Nanobody design against an acyl carrier protein from Caldilineaceae

The nanobody covered a patch of loops and neighbouring helices on an acyl carrier protein from an unclassified member of the Caldilineaceae. This surface mixed aliphatic and aromatic side chains with small polar residues and some charged ones. Every structure and binding label below came from computed models of the interface, and nothing was measured.

Target sequence, possibly a single domain: MYKMASVEDRLVTLLRDNLLPEETEIDLDADVSDWGATSLSILKFYQLLNSAFDIEIPSEEFCEIRTLRGLIERIDSELA

Starting nanobody: QVQLVETGGGLVQAGGSLRLSCATSGFSLILAVAGWYRQAPGKERELVASITASGRTEYADSVKGRFTISRDNAKNTISLEMNSLKPDDTAVYYCNIKLLFVKNGDNWGQGTQVTVSS

Here is the predicted structure of the unmutated complex.
């Protein structure tokens, strides 16, 4: 029986396949500002999300979101 | 697994130049803030330069105009070009990768010694 993949499942798979080391522990609530990063510092990641989910959320809207959980919620609302 | 290997350190006279290189593997640089830090004996490790996935750079005031950080995603390398070196630049230089969205995302190389003689 096939299960429709959640936004979380799809995002985690995307991260595991090409972006993050296999052994790392993903933290949905890690705040990007804790590393001194700005939201623009990962602009290419935002472009990848739009492509992977076939959506068109503007990068400046993604820039307001600081955690993967927030990104998941925003993408969920876009696909709903 | 994350691997960071620094090369290019050594002994150089004041006014000289060195280029440090950090070979990276096991992750994509698009979710990373890369940087070079340095630590002189008895001092705390300090940021020298950082570069984001989008290419945005920051520099410590003490190295602005003399050092240039760069990254080459095709070669998975982070570089620090150091010009007009001063004895005060003497330190162990560490490559640093801060991976976003993971626990314990702060990764360090073993360090490479830079010694600037007068």
């Amino acid at each position: 029986m096939y299960k429709m993949a959640s936004v979380e499942d799809r995002l985690v798979t995307l991260l595991r396949d090409n972006l993050l080391p296999e052994e790392t522990e993903i933290d949905l609530d890690a705040d990007v500002s804790d590393w001194g990063a700005t939201s623009l510092s990962i602009l290419k990641f935002y472009q990848l999300l739009n492509s992977a989910f076939d959506i068109e959320i503007p990068s400046e809207e993604f820039c307001e979101i600081r955690t993967l959980r927030g990104l998941i919620e925003r993408i969920d609302s876009e696909l709903a | 697994q994350v691997q960071l290997v620094e090369t290019g350190g050594g002994l150089v006279q004041a006014g000289g130049s060195l280029r440090l290189s950090c070979a990276t593997s096991g992750f994509s640089l698009i979710l990373a803030v890369a940087g070079w830090y340095r630590q002189a004996p008895g001092k705390e490790r300090e940021l020298v330069a950082s570069i984001t996935a989008s290419g945005r750079t920051e520099y410590a005031d003490s190295v602005k105009g003399r050092f240039t950080i760069s990254r080459d995603n095709a070669k998975n390398t982070i570089s620090l070009e150091m010009n007009s070196l001063k004895p005060d630049d003497t330190a162990v230089y560490y490559c640093n990768i801060k991976l976003l969205f993971v626990k314990n995302g702060d990764n360090w190389g073993q360090g490479t010694q830079v010694t600037v003689s007068s």

Residues were numbered sequentially along each chain, with no antibody numbering scheme. All mutations were in the nanobody, and each round was built on and compared with the working design, the best found up to that point.

Round 1 combined L100R and D106N in CDR3, and the result ranked far lower. L100 had rested against target W35, A37 and I42, and D106 had also touched W35. The mutant could not be placed reliably on the target. A charged arginine was plausibly a poor match for that nonpolar patch, but neither mutation was tested alone.

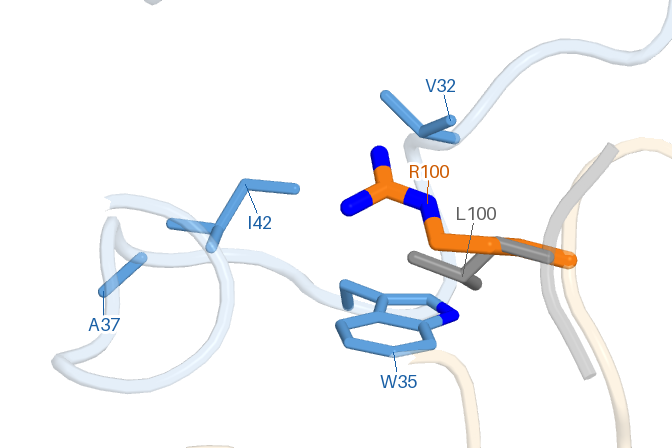
L100R near target V32, W35, A37 and I42, with the old side chain in gray, the new one in orange and target residues in blue. Each close-up shows one of several predicted models, with close polar atoms joined by dashes; the text goes by what most predictions agree on, which may be fewer bonds.

In round 2, K98Y in CDR3 was predicted to impair binding severely. K98 had lain against target W35, and with tyrosine there was no dependable model of the complex. Lysine's slim, flexible chain may have fitted beside the tryptophan in a way that a rigid ring could not.

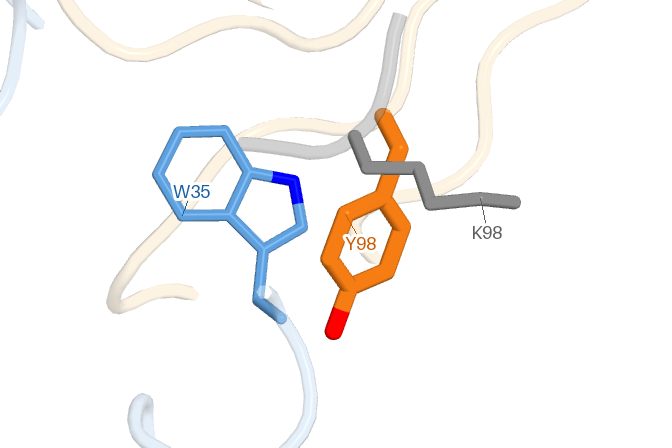
K98Y beside target W35.

Round 3 brought T52D in CDR2, which ranked higher and entered the working design. Aspartate touched target S41 just as threonine had. Elsewhere, nanobody V33 reached target A37, while nanobody A53 lost its backbone hydrogen bond with S41. A carboxylate is a reasonable neighbour for a serine hydroxyl, but this exchange of contacts did not clearly explain the gain.

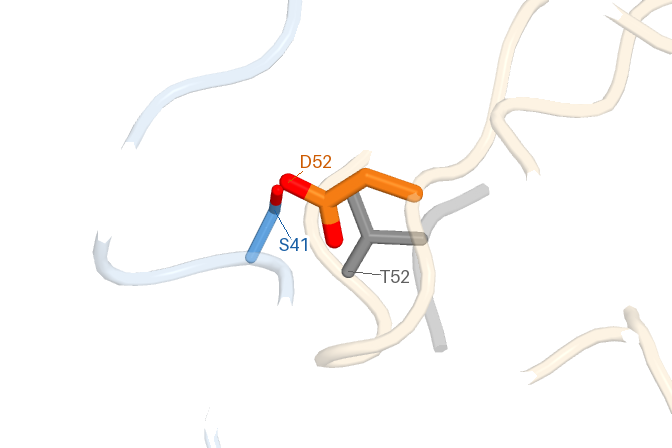
T52D beside target S41.

A53P, at the next CDR2 position, was predicted to improve binding in round 4 and was also kept. Alanine had only grazed target S41, whereas proline sat against both S41 and I42, and nanobody D52 now formed a hydrogen bond to S41. The proline ring added nonpolar surface and may have held the loop in a shape that aimed the aspartate at the serine.

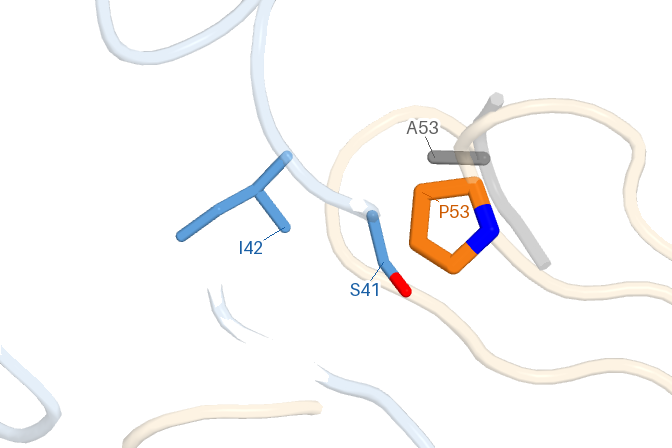
A53P with target S41 and I42.

Round 5 tested S54T in CDR2, and the ranking stayed about the same, so serine remained. Threonine kept the contact with target S41 but lacked the backbone hydrogen bond that S54 had made with it. Nanobody P53 lost touch with target I42, and nanobody F101 picked up target T67. These shifts apparently either balanced out or mattered little.

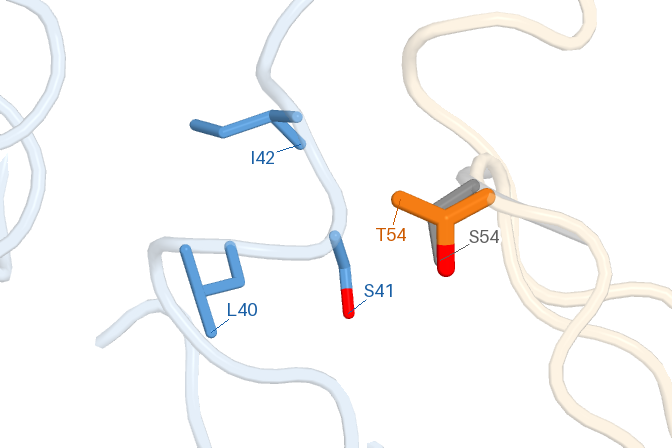
S54T with target L40, S41 and I42.

Pairing V33I in CDR1 with S54T in round 6 left predicted binding essentially unchanged, and neither was adopted. I33 touched target A37 as valine had, so its extra carbon found no new partner. T54 again lacked the backbone bond with target S41, and nanobody P53 again parted from target I42.

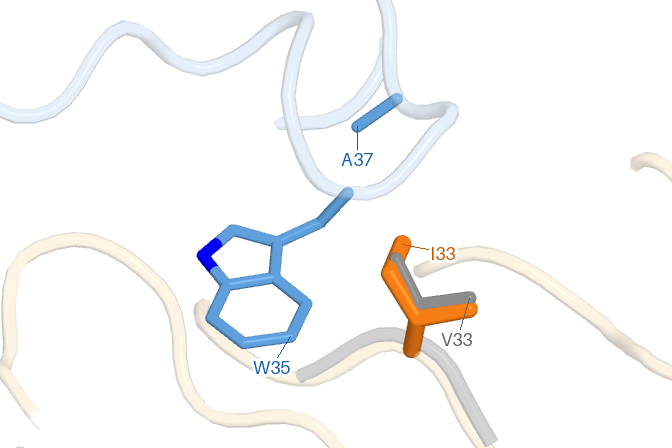
V33I near target W35 and A37.

With F101N in CDR3, the round 7 design ranked far lower. F101 had nestled among target V32, I42, F45 and L68 while its backbone hydrogen-bonded with that of target D27. The asparagine version had no convincing bound position. A small polar amide presumably could not fill a hydrophobic pocket that had accommodated a whole phenyl ring.

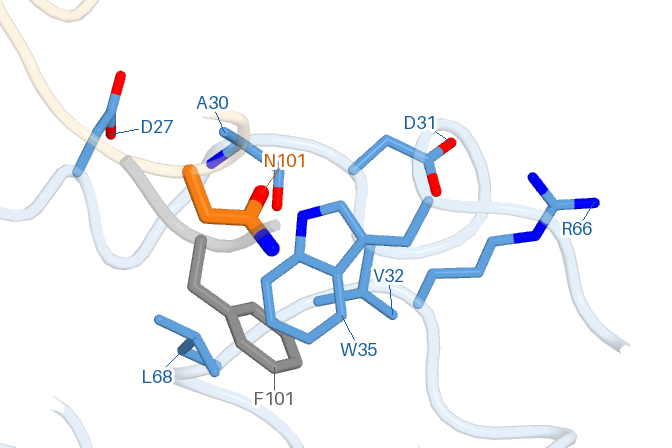
F101N with target D27, A30, D31, V32, W35, R66 and L68.

Round 8 made the L31I mutation in CDR1, which was predicted to impair binding and was dropped. Both side chains touched target L19, L20 and F45, so the contacts alone did not account for the loss. Isoleucine branches closer to the backbone than leucine and may have fitted the same hydrophobic cluster less comfortably.

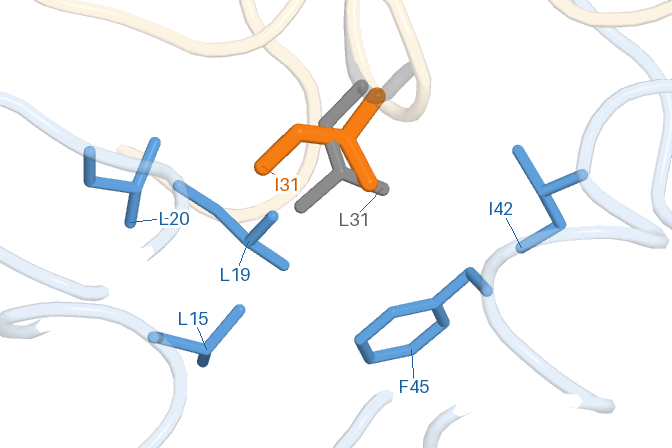
L31I among target L15, L19, L20, I42 and F45.

S54I in round 9 ranked about level with the working design and was not retained. Isoleucine touched target L40 as well as S41, but without serine's backbone bond. Nanobody F101 gained target T67, while nanobody P53, L100 and V102 lost target I42, A37 and I26, respectively. Together with the threonine result, this suggested that position 54 accepted polar and nonpolar side chains about equally.

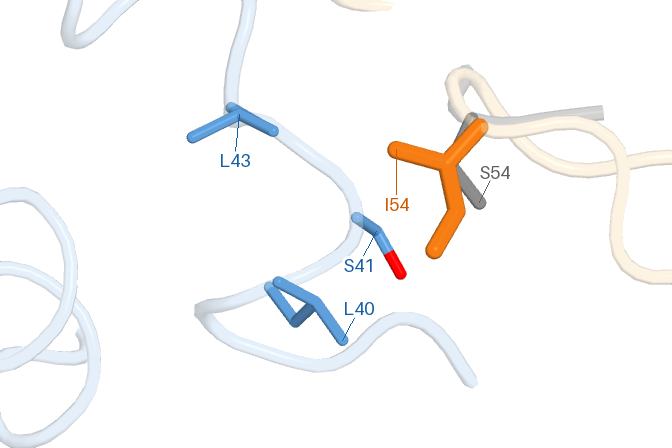
S54I with target L40, S41 and L43.

Round 10 introduced L99R in CDR3, and a large loss of binding was predicted. L99 had leaned on target P21, with a hydrogen bond from its backbone to target W35. No trustworthy arrangement of the two proteins emerged with arginine. Although acidic target residues lay along the same loop as P21, the proline itself offered a nonpolar surface that probably suited leucine better than a long, charged side chain.

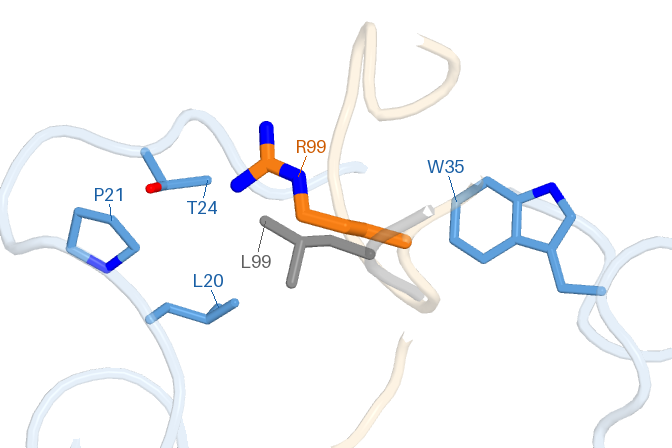
L99R with target L20, P21, T24 and W35.

The CDR3 pair L99K and V102T ranked far lower in round 11. K99 touched target L20, P21 and T24 but lacked the backbone bond to W35. V102 had spanned target L20, T24, E25 and I26, whereas threonine kept only L20. In CDR1, F27 lost target P21 and L31 lost target L20, although nanobody F101 gained target T67. Making both side chains more polar seemed to loosen the fit around this target loop, though their separate effects were unknown.

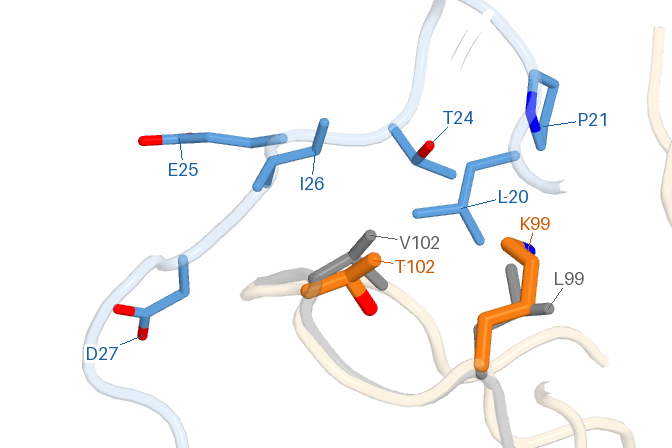
L99K and V102T with target L20, P21, T24, E25, I26 and D27.

In round 12, L31Y in CDR1 was predicted to impair binding greatly. Where leucine had settled against target L19, L20 and F45, tyrosine left the placement of the nanobody uncertain. Its larger ring and hydroxyl may have been too much for the space. Since isoleucine had also fared worse, this site appeared to select for leucine's shape as well as its hydrophobicity.

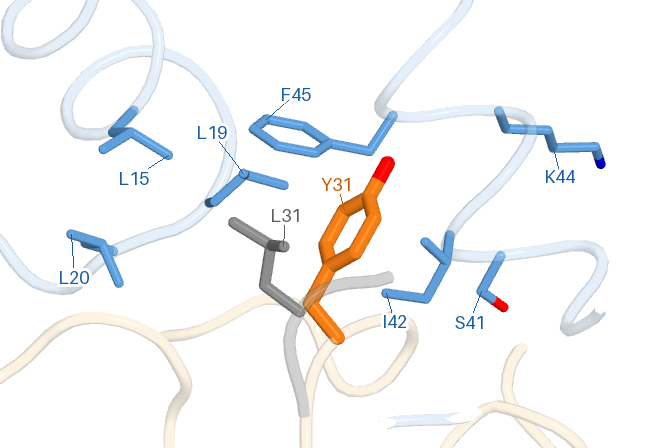
L31Y with target L15, L19, L20, S41, I42, K44 and F45.

Round 13 changed the adjacent CDR1 residue with I30P, and the design fell far down the ranking. I30 had lain against target L19 and K44, but the proline variant yielded no reliable complex. Proline has less reach and restricts the backbone, so it may have both removed those contacts and distorted the loop that carried L31.

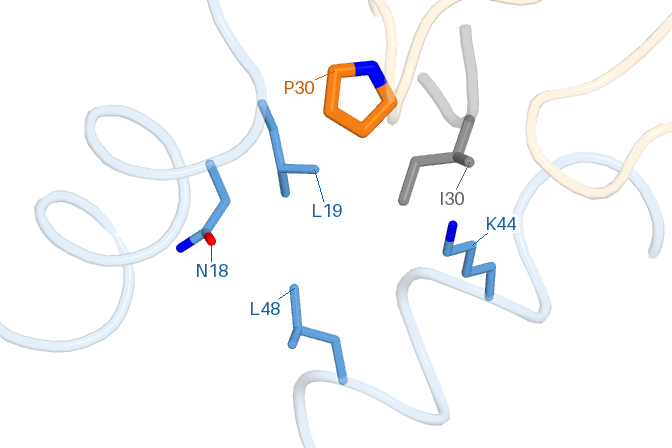
I30P with target N18, L19, K44 and L48.

I30E, in round 14, ranked lower and was discarded too. Glutamate formed a salt bridge with target K44 but gave up isoleucine's nonpolar contacts with L19 and K44. Surface charge pairs compete with water, and this one apparently did not repay the lost hydrophobic contact.

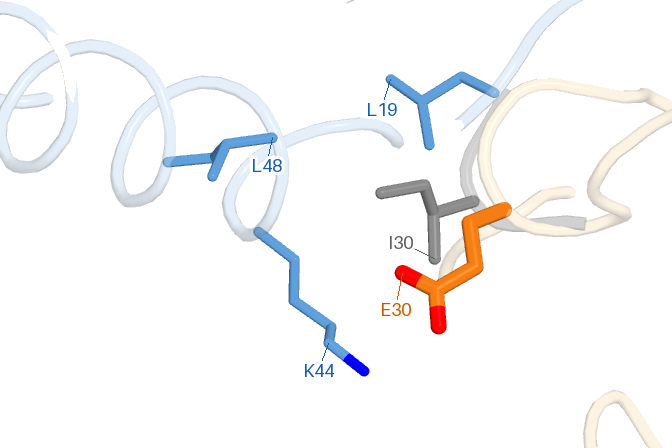
I30E with target L19, K44 and L48.

Round 15 combined V33I in CDR1 with D106L in CDR3; the pair was predicted to improve binding, and both joined the working design. I33 now reached target W35 as well as A37. D106 had touched W35, whereas L106 made no consistent contact with the target. Removing the aspartate may have let isoleucine approach the tryptophan, or reduced repulsion from an acidic target. V33I had brought no gain alongside S54T, and D106L was never tried alone, so neither could be given the credit.

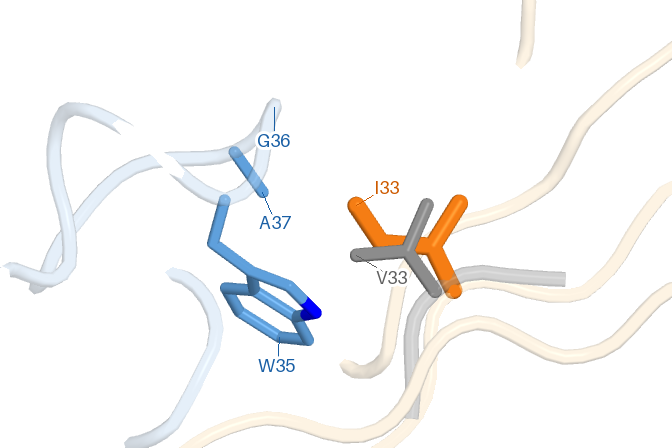
V33I with target W35, G36 and A37.

In round 16, F27S in CDR1 ranked lower and was left out. Serine still touched target P21, as phenylalanine had, and added a hydrogen bond to the backbone of target L19. However, nanobody S28 lost its own backbone bond with L19. One hydrogen bond thus replaced another, while the aromatic ring, probably the better partner for proline, was gone.

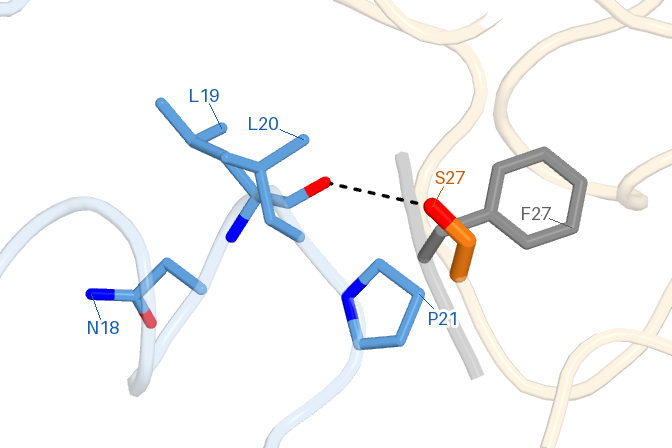
F27S with target N18, L19, L20 and P21.

The best design overall was the one from round 15, carrying V33I, T52D, A53P and D106L. It ranked far higher than the starting nanobody, and its interface was predicted with confidence.

Final nanobody: QVQLVETGGGLVQAGGSLRLSCATSGFSLILAIAGWYRQAPGKERELVASIDPSGRTEYADSVKGRFTISRDNAKNTISLEMNSLKPDDTAVYYCNIKLLFVKNGLNWGQGTQVTVSS

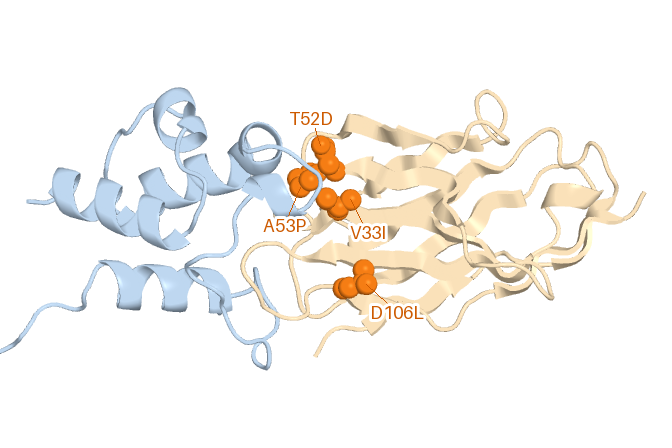
The whole final complex, with the target in pale blue, the nanobody in pale orange and the side chains that differ from the start as orange spheres.

Taken together, the predictions favored a binder that covered this target's nonpolar patches with closely fitting side chains. In CDR3, that meant an aromatic F101 against target V32, I42 and L68, a leucine at 99 against target P21, and the slender K98 beside target W35. Nonpolar L100 and V102 also looked worth keeping, though each was changed only in a pair and L100 was not among the final contacts. In CDR1, the models preferred F27 against target P21, I30 against target L19 and K44, and L31 in the cluster around target L19, L20 and F45. I33 beside target W35 and A37 was favored in combination with L106.

Polar contacts had a place around that core. The predictions favored D52 and P53 at target S41 and were indifferent among the residues tried at position 54. The final model also held backbone hydrogen bonds from nanobody S28, F101 and K103 to target L19, D27 and E25, respectively, plus a salt bridge between K103 and E25 that no mutation tested. The changes to avoid, by these predictions, were charged or small polar residues at the hydrophobic anchors, tyrosine at 31 or 98, isoleucine at 31 and proline at 30. Where a nonpolar side chain was traded for a new salt bridge or hydrogen bond, at positions 30 and 27, the models favored the original.